Researcher: This site mixes acidic side chains, exposed strand backbone and hydrophobic patches, so a binder has to satisfy charged, polar and greasy groups side by side. The target is a helix-turn-helix domain-containing protein: MRMTYEKSTDSAYIYFSKEKNNKIVKTISLNDDMTFNADIDENGNVIGIEILDFKETYGYIPKNIQVESLNDADSLKVYTPAEVAKILKVNSDTVRRYIRTGKIRASRVGKTYRITQKNIEEFLNSTLVK

The starting antibody Fv is: VH: EVHLVESGGGLVQPGRSLRLSCAASGFTSRSDWMHWVRQAPGKGLEWVSDINYSGDSIGYADSVKGRFTVSRDNAKNSLYLQMNSLRGEDTAIYYCAKSTTRTRGPYRGPMIVWGQGTTVTVSS VL: DIQMTQSPILLSASVGDRVTITCRASQSIDYLLNWYQQRTNGSPRLLIYAADSQMSGVPSRFSGSGSGTDFTLTINSLQPDDEADYYCQQDYSPYSTTFGAGTRLEIK

Predicted starting complex, target first:
Amino acid sequence: MRMTYEKSTDSAYIYFSKEKNNKIVKTISLNDDMTFNADIDENGNVIGIEILDFKETYGYIPKNIQVESLNDADSLKVYTPAEVAKILKVNSDTVRRYIRTGKIRASRVGKTYRITQKNIEEFLNSTLVK
Amino acid sequence: EVHLVESGGGLVQPGRSLRLSCAASGFTSRSDWMHWVRQAPGKGLEWVSDINYSGDSIGYADSVKGRFTVSRDNAKNSLYLQMNSLRGEDTAIYYCAKSTTRTRGPYRGPMIVWGQGTTVTVSS
Amino acid sequence: DIQMTQSPILLSASVGDRVTITCRASQSIDYLLNWYQQRTNGSPRLLIYAADSQMSGVPSRFSGSGSGTDFTLTINSLQPDDEADYYCQQDYSPYSTTFGAGTRLEIK
Repeated sequence: MRMTYEKSTDSAYIYFSKEKNNKIVKTISLNDDMTFNADIDENGNVIGIEILDFKETYGYIPKNIQVESLNDADSLKVYTPAEVAKILKVNSDTVRRYIRTGKIRASRVGKTYRITQKNIEEFLNSTLVK
Repeated sequence: EVHLVESGGGLVQPGRSLRLSCAASGFTSRSDWMHWVRQAPGKGLEWVSDINYSGDSIGYADSVKGRFTVSRDNAKNSLYLQMNSLRGEDTAIYYCAKSTTRTRGPYRGPMIVWGQGTTVTVSS
Repeated sequence: DIQMTQSPILLSASVGDRVTITCRASQSIDYLLNWYQQRTNGSPRLLIYAADSQMSGVPSRFSGSGSGTDFTLTINSLQPDDEADYYCQQDYSPYSTTFGAGTRLEIK
């Protein structure tokens, strides 16, 4: 999925196409002003959305689309001390020491540690300068 | 909401000139086309001319080419039709209409907003 | 230039009737056909766009169909307020747009 914005026309387009060379066979408007439009392929799938007058309507130019996983277990992404060491640019012995001293929270699974992304973020937040 | 109000109609002699105006109020779009559509007494709708927002695309019906000139002033949200060398067959109600064009597609779009019309009578 | 042939020119029907108005293009215009209503002393009003897509606020008894060259407007269960002139219009051509000659619908 990608989004384009054309400043000269103040138009945005969101591409949903997952298939090569899909042909638009029909466009339907989602509002009476026809500034919010859906392109439909021969299979009945919406392959794109056109949004006209974007800045005029919303007061900003589109930039990045962030995808948030509402029902995903992303909070359960688990790292080893070696992986955390790469992220923090330190030795893995340093990470193990941080775990032993309580600076980084980790779960113990057997004799090995597992660190969540949340645990890494909490550590970075707790060590902020100022 | 967009509203269109035409003005400048009247009685004029053949061979003379007249300038119509259409004032748009409310929100206007960089994606719009503005149209002139006329209707002779007791007859159907006839497209006359149109112009896109930037003014770099303009259309004329064959019956008015060389005699009529469409223009727009986006700062005033206004559309104009300069009608020269008027003939009896130009007698009609002249409507202003707006459509919204796609950035992707070959068409101007349906005319979603219409004015009330202004009457032009060409008679000696 | 794309010619739009509309029929019938005059249609007389009773409240409750189903009526059909046809529009034929001189060449394929895909689905890019619009229908307008104009009541006596009124401005035109868009009813149907893209052959079969209904504008908001248009009663469900109005429907459109067709593609290519042959298109229809159908009014089910005719009402007194439906007495009007009806026009088809192509917006396929990048150079011009054209209307059909119109159909006058009279309610008995």

Modeller: Every structure and binding effect here comes from computation, with nothing measured. Numbering runs sequentially along each chain, without an antibody scheme.

Researcher: The first round swaps heavy I to V at position 112 and light Y to K at position 49. Heavy I112 packs against target D33 and M34; light Y49 rests on target S29 and M34 and hydrogen-bonds to the S29 backbone. Would this variant beat the start?

Modeller: Probably not; it is predicted to fall short. No reliable pose emerges, so the new contacts are unknown. Both swaps may weaken the packing around target M34.

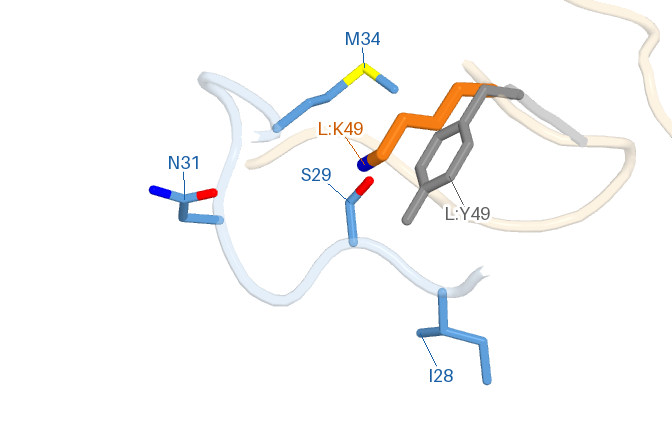
Light Y to K at position 49 near target S29 and M34, with the old side chain gray, the new one orange and target residues blue. The close-ups each come from a single predicted structure, whose polar contacts are dashed; the text goes by what most predictions agree on, which may be fewer bonds.

Researcher: Next is heavy T to K at position 100, in CDR-H3. The threonine touches target M34 and hydrogen-bonds to the D33 backbone. Is that bad news for binding?

Modeller: No, good news: predicted binding rises, and this becomes the parent sequence. Lysine gives up that bond but lies along target M34 and L52 and forms a salt bridge with D53. Its reach and charge probably suit this acidic spot with hydrophobic neighbours.

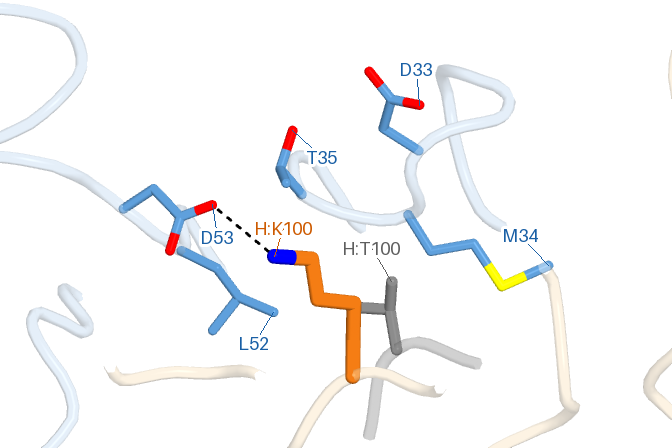
Heavy T to K at position 100 near target M34, L52 and D53.

Researcher: Now heavy S to R at position 29, with light Y to F at position 31. The serine hydrogen-bonds to target D53; the tyrosine touches target V25 and K26 and hydrogen-bonds to T27. Would binding differ?

Modeller: Yes, it is predicted to be stronger, and both swaps carry forward. Heavy R29 forms a salt bridge with target E56. Light F31 loses the hydrogen bonds but extends its packing to target I24. Either could explain the gain.

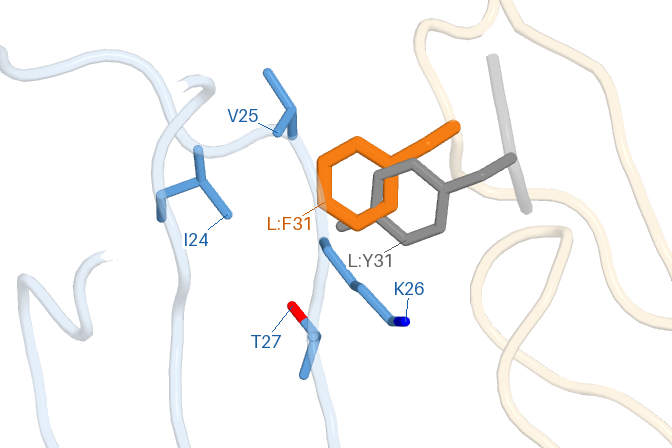
Light Y to F at position 31 near target I24, V25, K26 and T27.

Researcher: Take heavy S to N at position 31 and heavy T to D at position 103. The serine pairs backbones with target T9, touches L52 and hydrogen-bonds to D53. The threonine touches target Y13 and hydrogen-bonds to E50. Any benefit?

Modeller: None; the pair is a large predicted liability. Both find new hydrogen bonds, but the backbone pairing goes, and heavy D103 keeps only its backbone bond to target E50. Bringing another carboxylate near that glutamate may be costly.

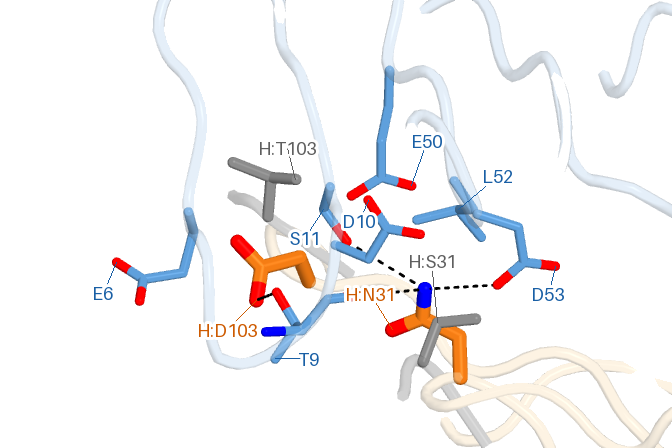
Heavy T to D at position 103 and S to N at position 31 near target T9, E50 and D53.

Researcher: Then heavy T to L at position 101 and heavy R to W at position 102. The threonine touches target T9; the arginine hydrogen-bonds to target T27 and forms salt bridges with D39 and E50. Does this hurt?

Modeller: Yes, it hurts predicted binding. Leucine still touches target T9, but tryptophan merely rests on T27. The lost charge pairing is the likelier cause.

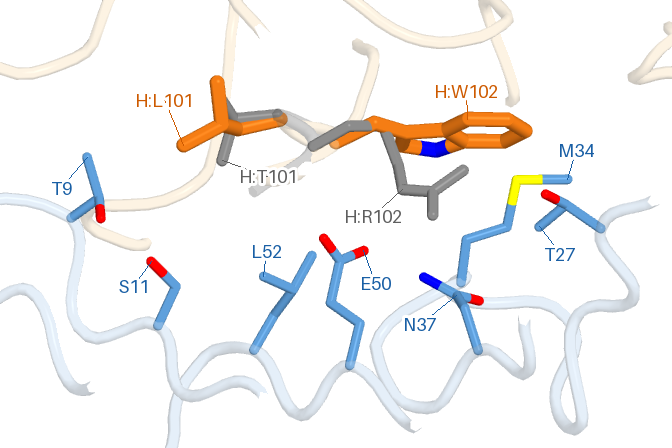
Heavy R to W at position 102 and T to L at position 101 near target T9, T27 and E50.

Researcher: Consider heavy R to S at position 30 and light F to Y at position 31. The arginine lies along target S8, T9 and D10 and bonds to the K7 backbone; the phenylalanine covers target I24 to K26. Would this beat the parent sequence?

Modeller: It is expected to fall far short. Serine reaches only target T9, while tyrosine trades I24 for a hydrogen bond to T27. Reduced packing at either place could be responsible.

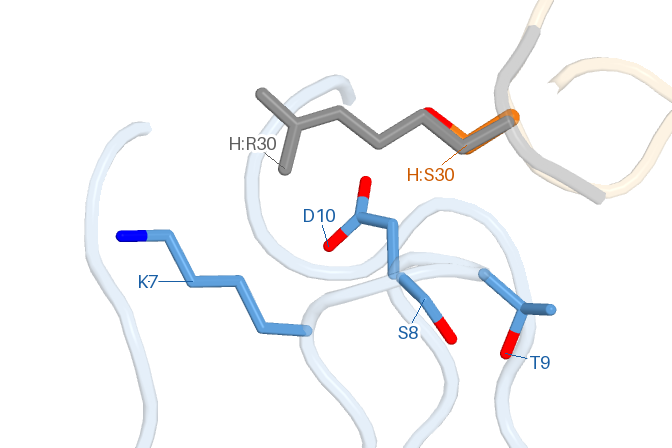
Heavy R to S at position 30 near target K7, S8, T9 and D10.

Researcher: This round has heavy G to L at position 105 and light D to N at position 52. The glycine makes no lasting contact, and the aspartate just grazes target K26. Bad news?

Modeller: Good news: modelled binding rises, giving a new parent sequence. Leucine settles against target I24 and T27, while asparagine still only grazes K26. Newly buried hydrophobic surface is a plausible reason, though neither swap appears alone.

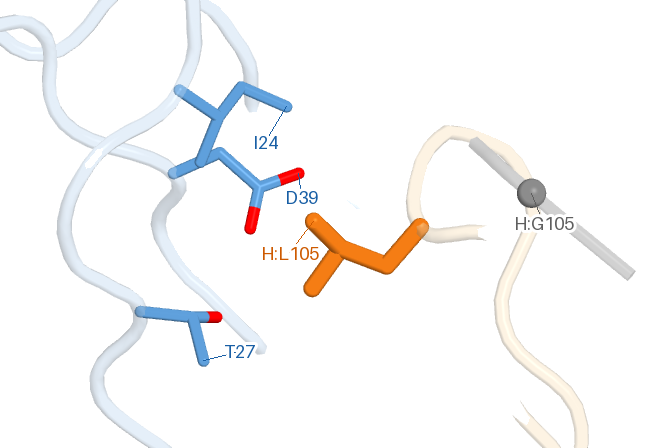
Heavy G to L at position 105 near target I24, T27 and D39.

Researcher: What about heavy R to N at position 102 by itself? The arginine now touches target T27 and N37 and bridges D39 and E50. Would binding change?

Modeller: Yes, it is predicted to weaken. Asparagine hardly reaches target E50, and both salt bridges vanish. This single swap shows that the arginine matters, probably through both length and charge.

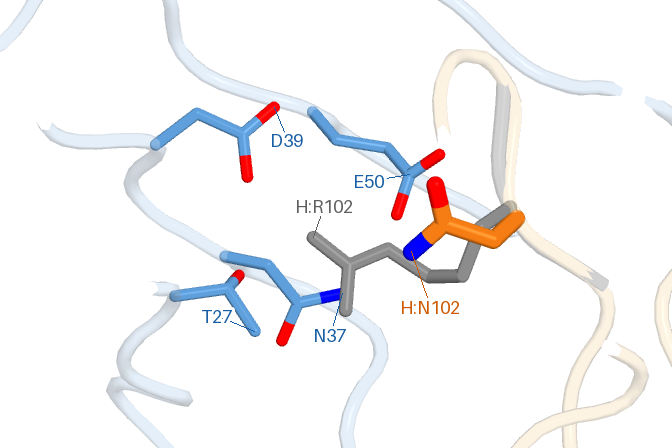
Heavy R to N at position 102 near target T27, N37, D39 and E50.

Researcher: Next, heavy S to Q at position 31 and light Y to E at position 49. The serine contacts target T9, L52 and D53. The tyrosine, a framework residue, covers target T27, I28 and M34 and bonds to the S29 backbone. Any benefit?

Modeller: None, and the predicted loss is large. Glutamine only touches target T9, without backbone pairing. Glutamate bonds to target S29 and touches M34 but leaves T27 and I28. Crowding at the first position and losing the ring at the second may both contribute.

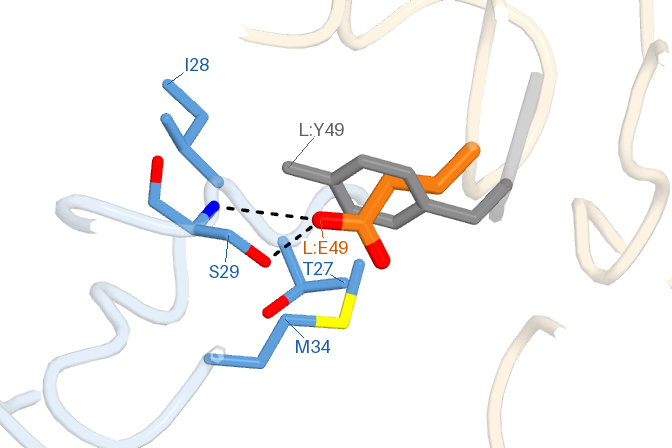
Light Y to E at position 49 near target T27, I28, S29 and M34.

Researcher: Now heavy R to Y at position 102 and heavy T to I at position 103. Both engage target E50, the arginine also bridging to D39 and the threonine touching Y13. Does that hurt?

Modeller: Yes, computed binding drops. Tyrosine barely meets the target. Isoleucine packs more widely, on target S11, Y13, E50 and L52, but loses the side-chain hydrogen bond to E50. Extra packing apparently cannot repay the missing polar contacts.

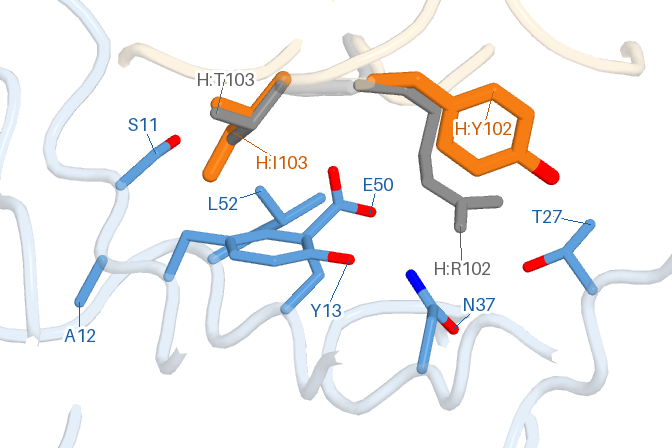
Heavy T to I at position 103 and R to Y at position 102 near target Y13, T27 and E50.

Researcher: Suppose heavy K to R at position 100 comes with light F to Y at position 31. The lysine touches target L52 and pairs with D53; the phenylalanine covers target I24 to K26. Would that beat the parent sequence?

Modeller: Probably not; the prediction is weaker. Arginine bridges target D33 as well as D53, and tyrosine adds a hydrogen bond to T27, so their own contacts don't explain it. Heavy R102 does lose its hold on target T27 and N37, which may matter.

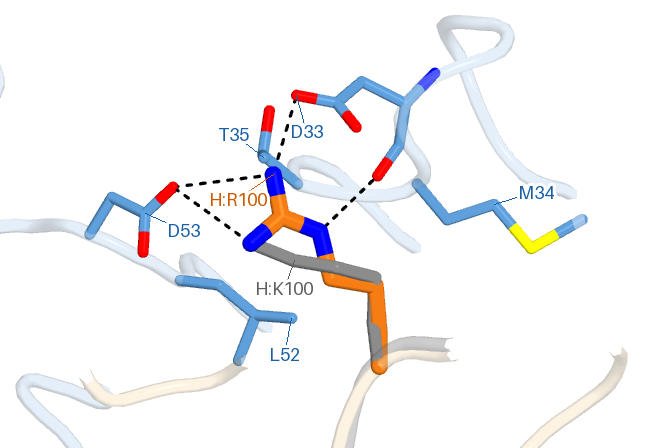
Heavy K to R at position 100 near target D33, M34, L52 and D53.

Researcher: Then heavy R to K at position 102, where arginine bridges target D39 and E50, and light S to N at position 53, where serine bonds to the target T27 backbone. Is that bad news?

Modeller: Yes, predicted binding suffers. Lysine keeps both salt bridges and asparagine keeps the backbone bond, but packing against target N37 and E50 goes. Arginine's broad, flat head may offer more than charge, although the light swap could share the blame.

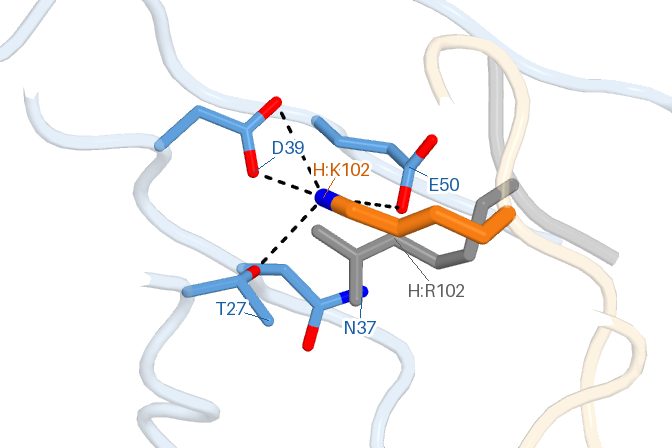
Heavy R to K at position 102 near target T27, N37, D39 and E50.

Researcher: Take heavy K to L at position 100 and light Y to W at position 49. The lysine pairs with target D53; the tyrosine covers target T27, I28 and M34 and bonds to the S29 backbone. Would binding differ?

Modeller: Yes, it is expected to be much weaker. Leucine packs against target M34 and L52, and tryptophan covers the tyrosine's patch, but the salt bridge and hydrogen bond disappear. Hydrophobic contact alone seems insufficient in at least one of these places.

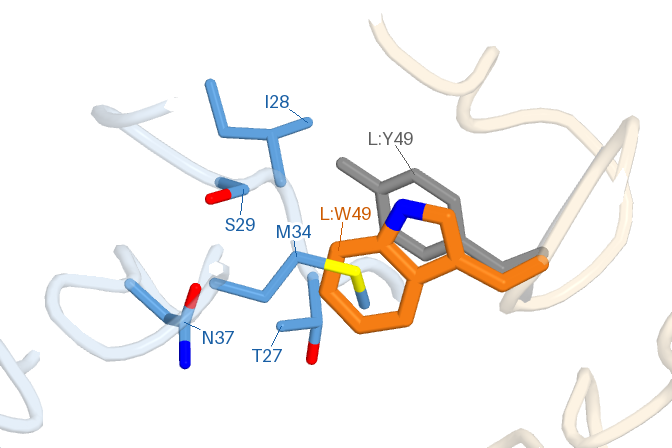
Light Y to W at position 49 near target T27, I28, S29 and M34.

Researcher: Consider heavy R to L at position 29 and heavy S to K at position 31. The arginine pairs with target E56; the serine contacts target T9, L52 and D53. Any benefit?

Modeller: None; it is a major predicted liability. Leucine finds no stable contact, lysine touches only target T9, and neighbouring heavy R30 loses target S8 to D10. This part of CDR-H1 appears to come loose.

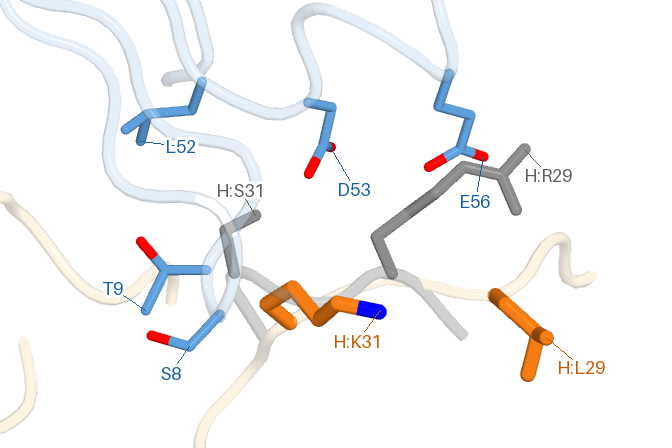
Heavy S to K at position 31 and R to L at position 29 near target T9, D53 and E56.

Researcher: Which design is best overall?

Modeller: The parent sequence from round seven, with a confidently modelled interface and far better predicted binding than the start. It carries heavy R29, K100 and L105, and light F31 and N52: VH: EVHLVESGGGLVQPGRSLRLSCAASGFTRRSDWMHWVRQAPGKGLEWVSDINYSGDSIGYADSVKGRFTVSRDNAKNSLYLQMNSLRGEDTAIYYCAKSKTRTRLPYRGPMIVWGQGTTVTVSS VL: DIQMTQSPILLSASVGDRVTITCRASQSIDFLLNWYQQRTNGSPRLLIYAANSQMSGVPSRFSGSGSGTDFTLTINSLQPDDEADYYCQQDYSPYSTTFGAGTRLEIK

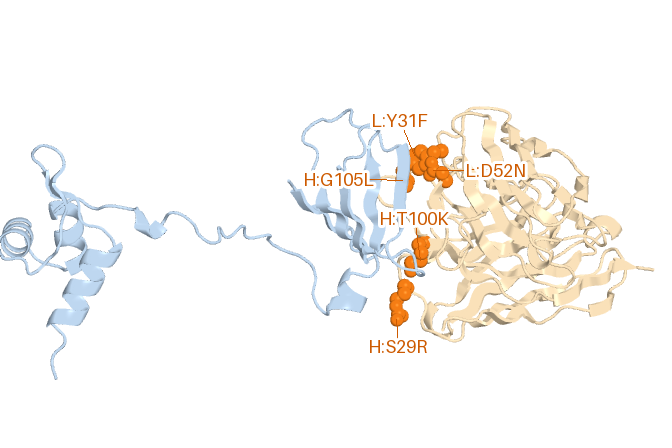
The whole final complex, with the target pale blue, the binder pale orange and side chains that differ from the start as orange spheres.

Researcher: What does this target want from a binder?

Modeller: The predictions favor long, positive side chains facing its acids: heavy R102 at target D39 and E50, heavy K100 at D53, and heavy R29 at E56. Heavy R102 and K100 have support from single swaps; the other preferences rest on paired ones.

They favor small hydroxyl residues at heavy 31 and 103, bonding to target D53 and E50, and the reach of heavy R30 along target S8 to D10. Hydrophobic packing suits target I24, through heavy L105 and light F31, and target M34, through heavy I112 and light Y49, whose tyrosine also supplies a hydrogen bond.

They suggest avoiding larger residues at heavy 31, an acid near target E50, replacements for heavy R102 or light Y49, and trading salt bridges for hydrophobic bulk.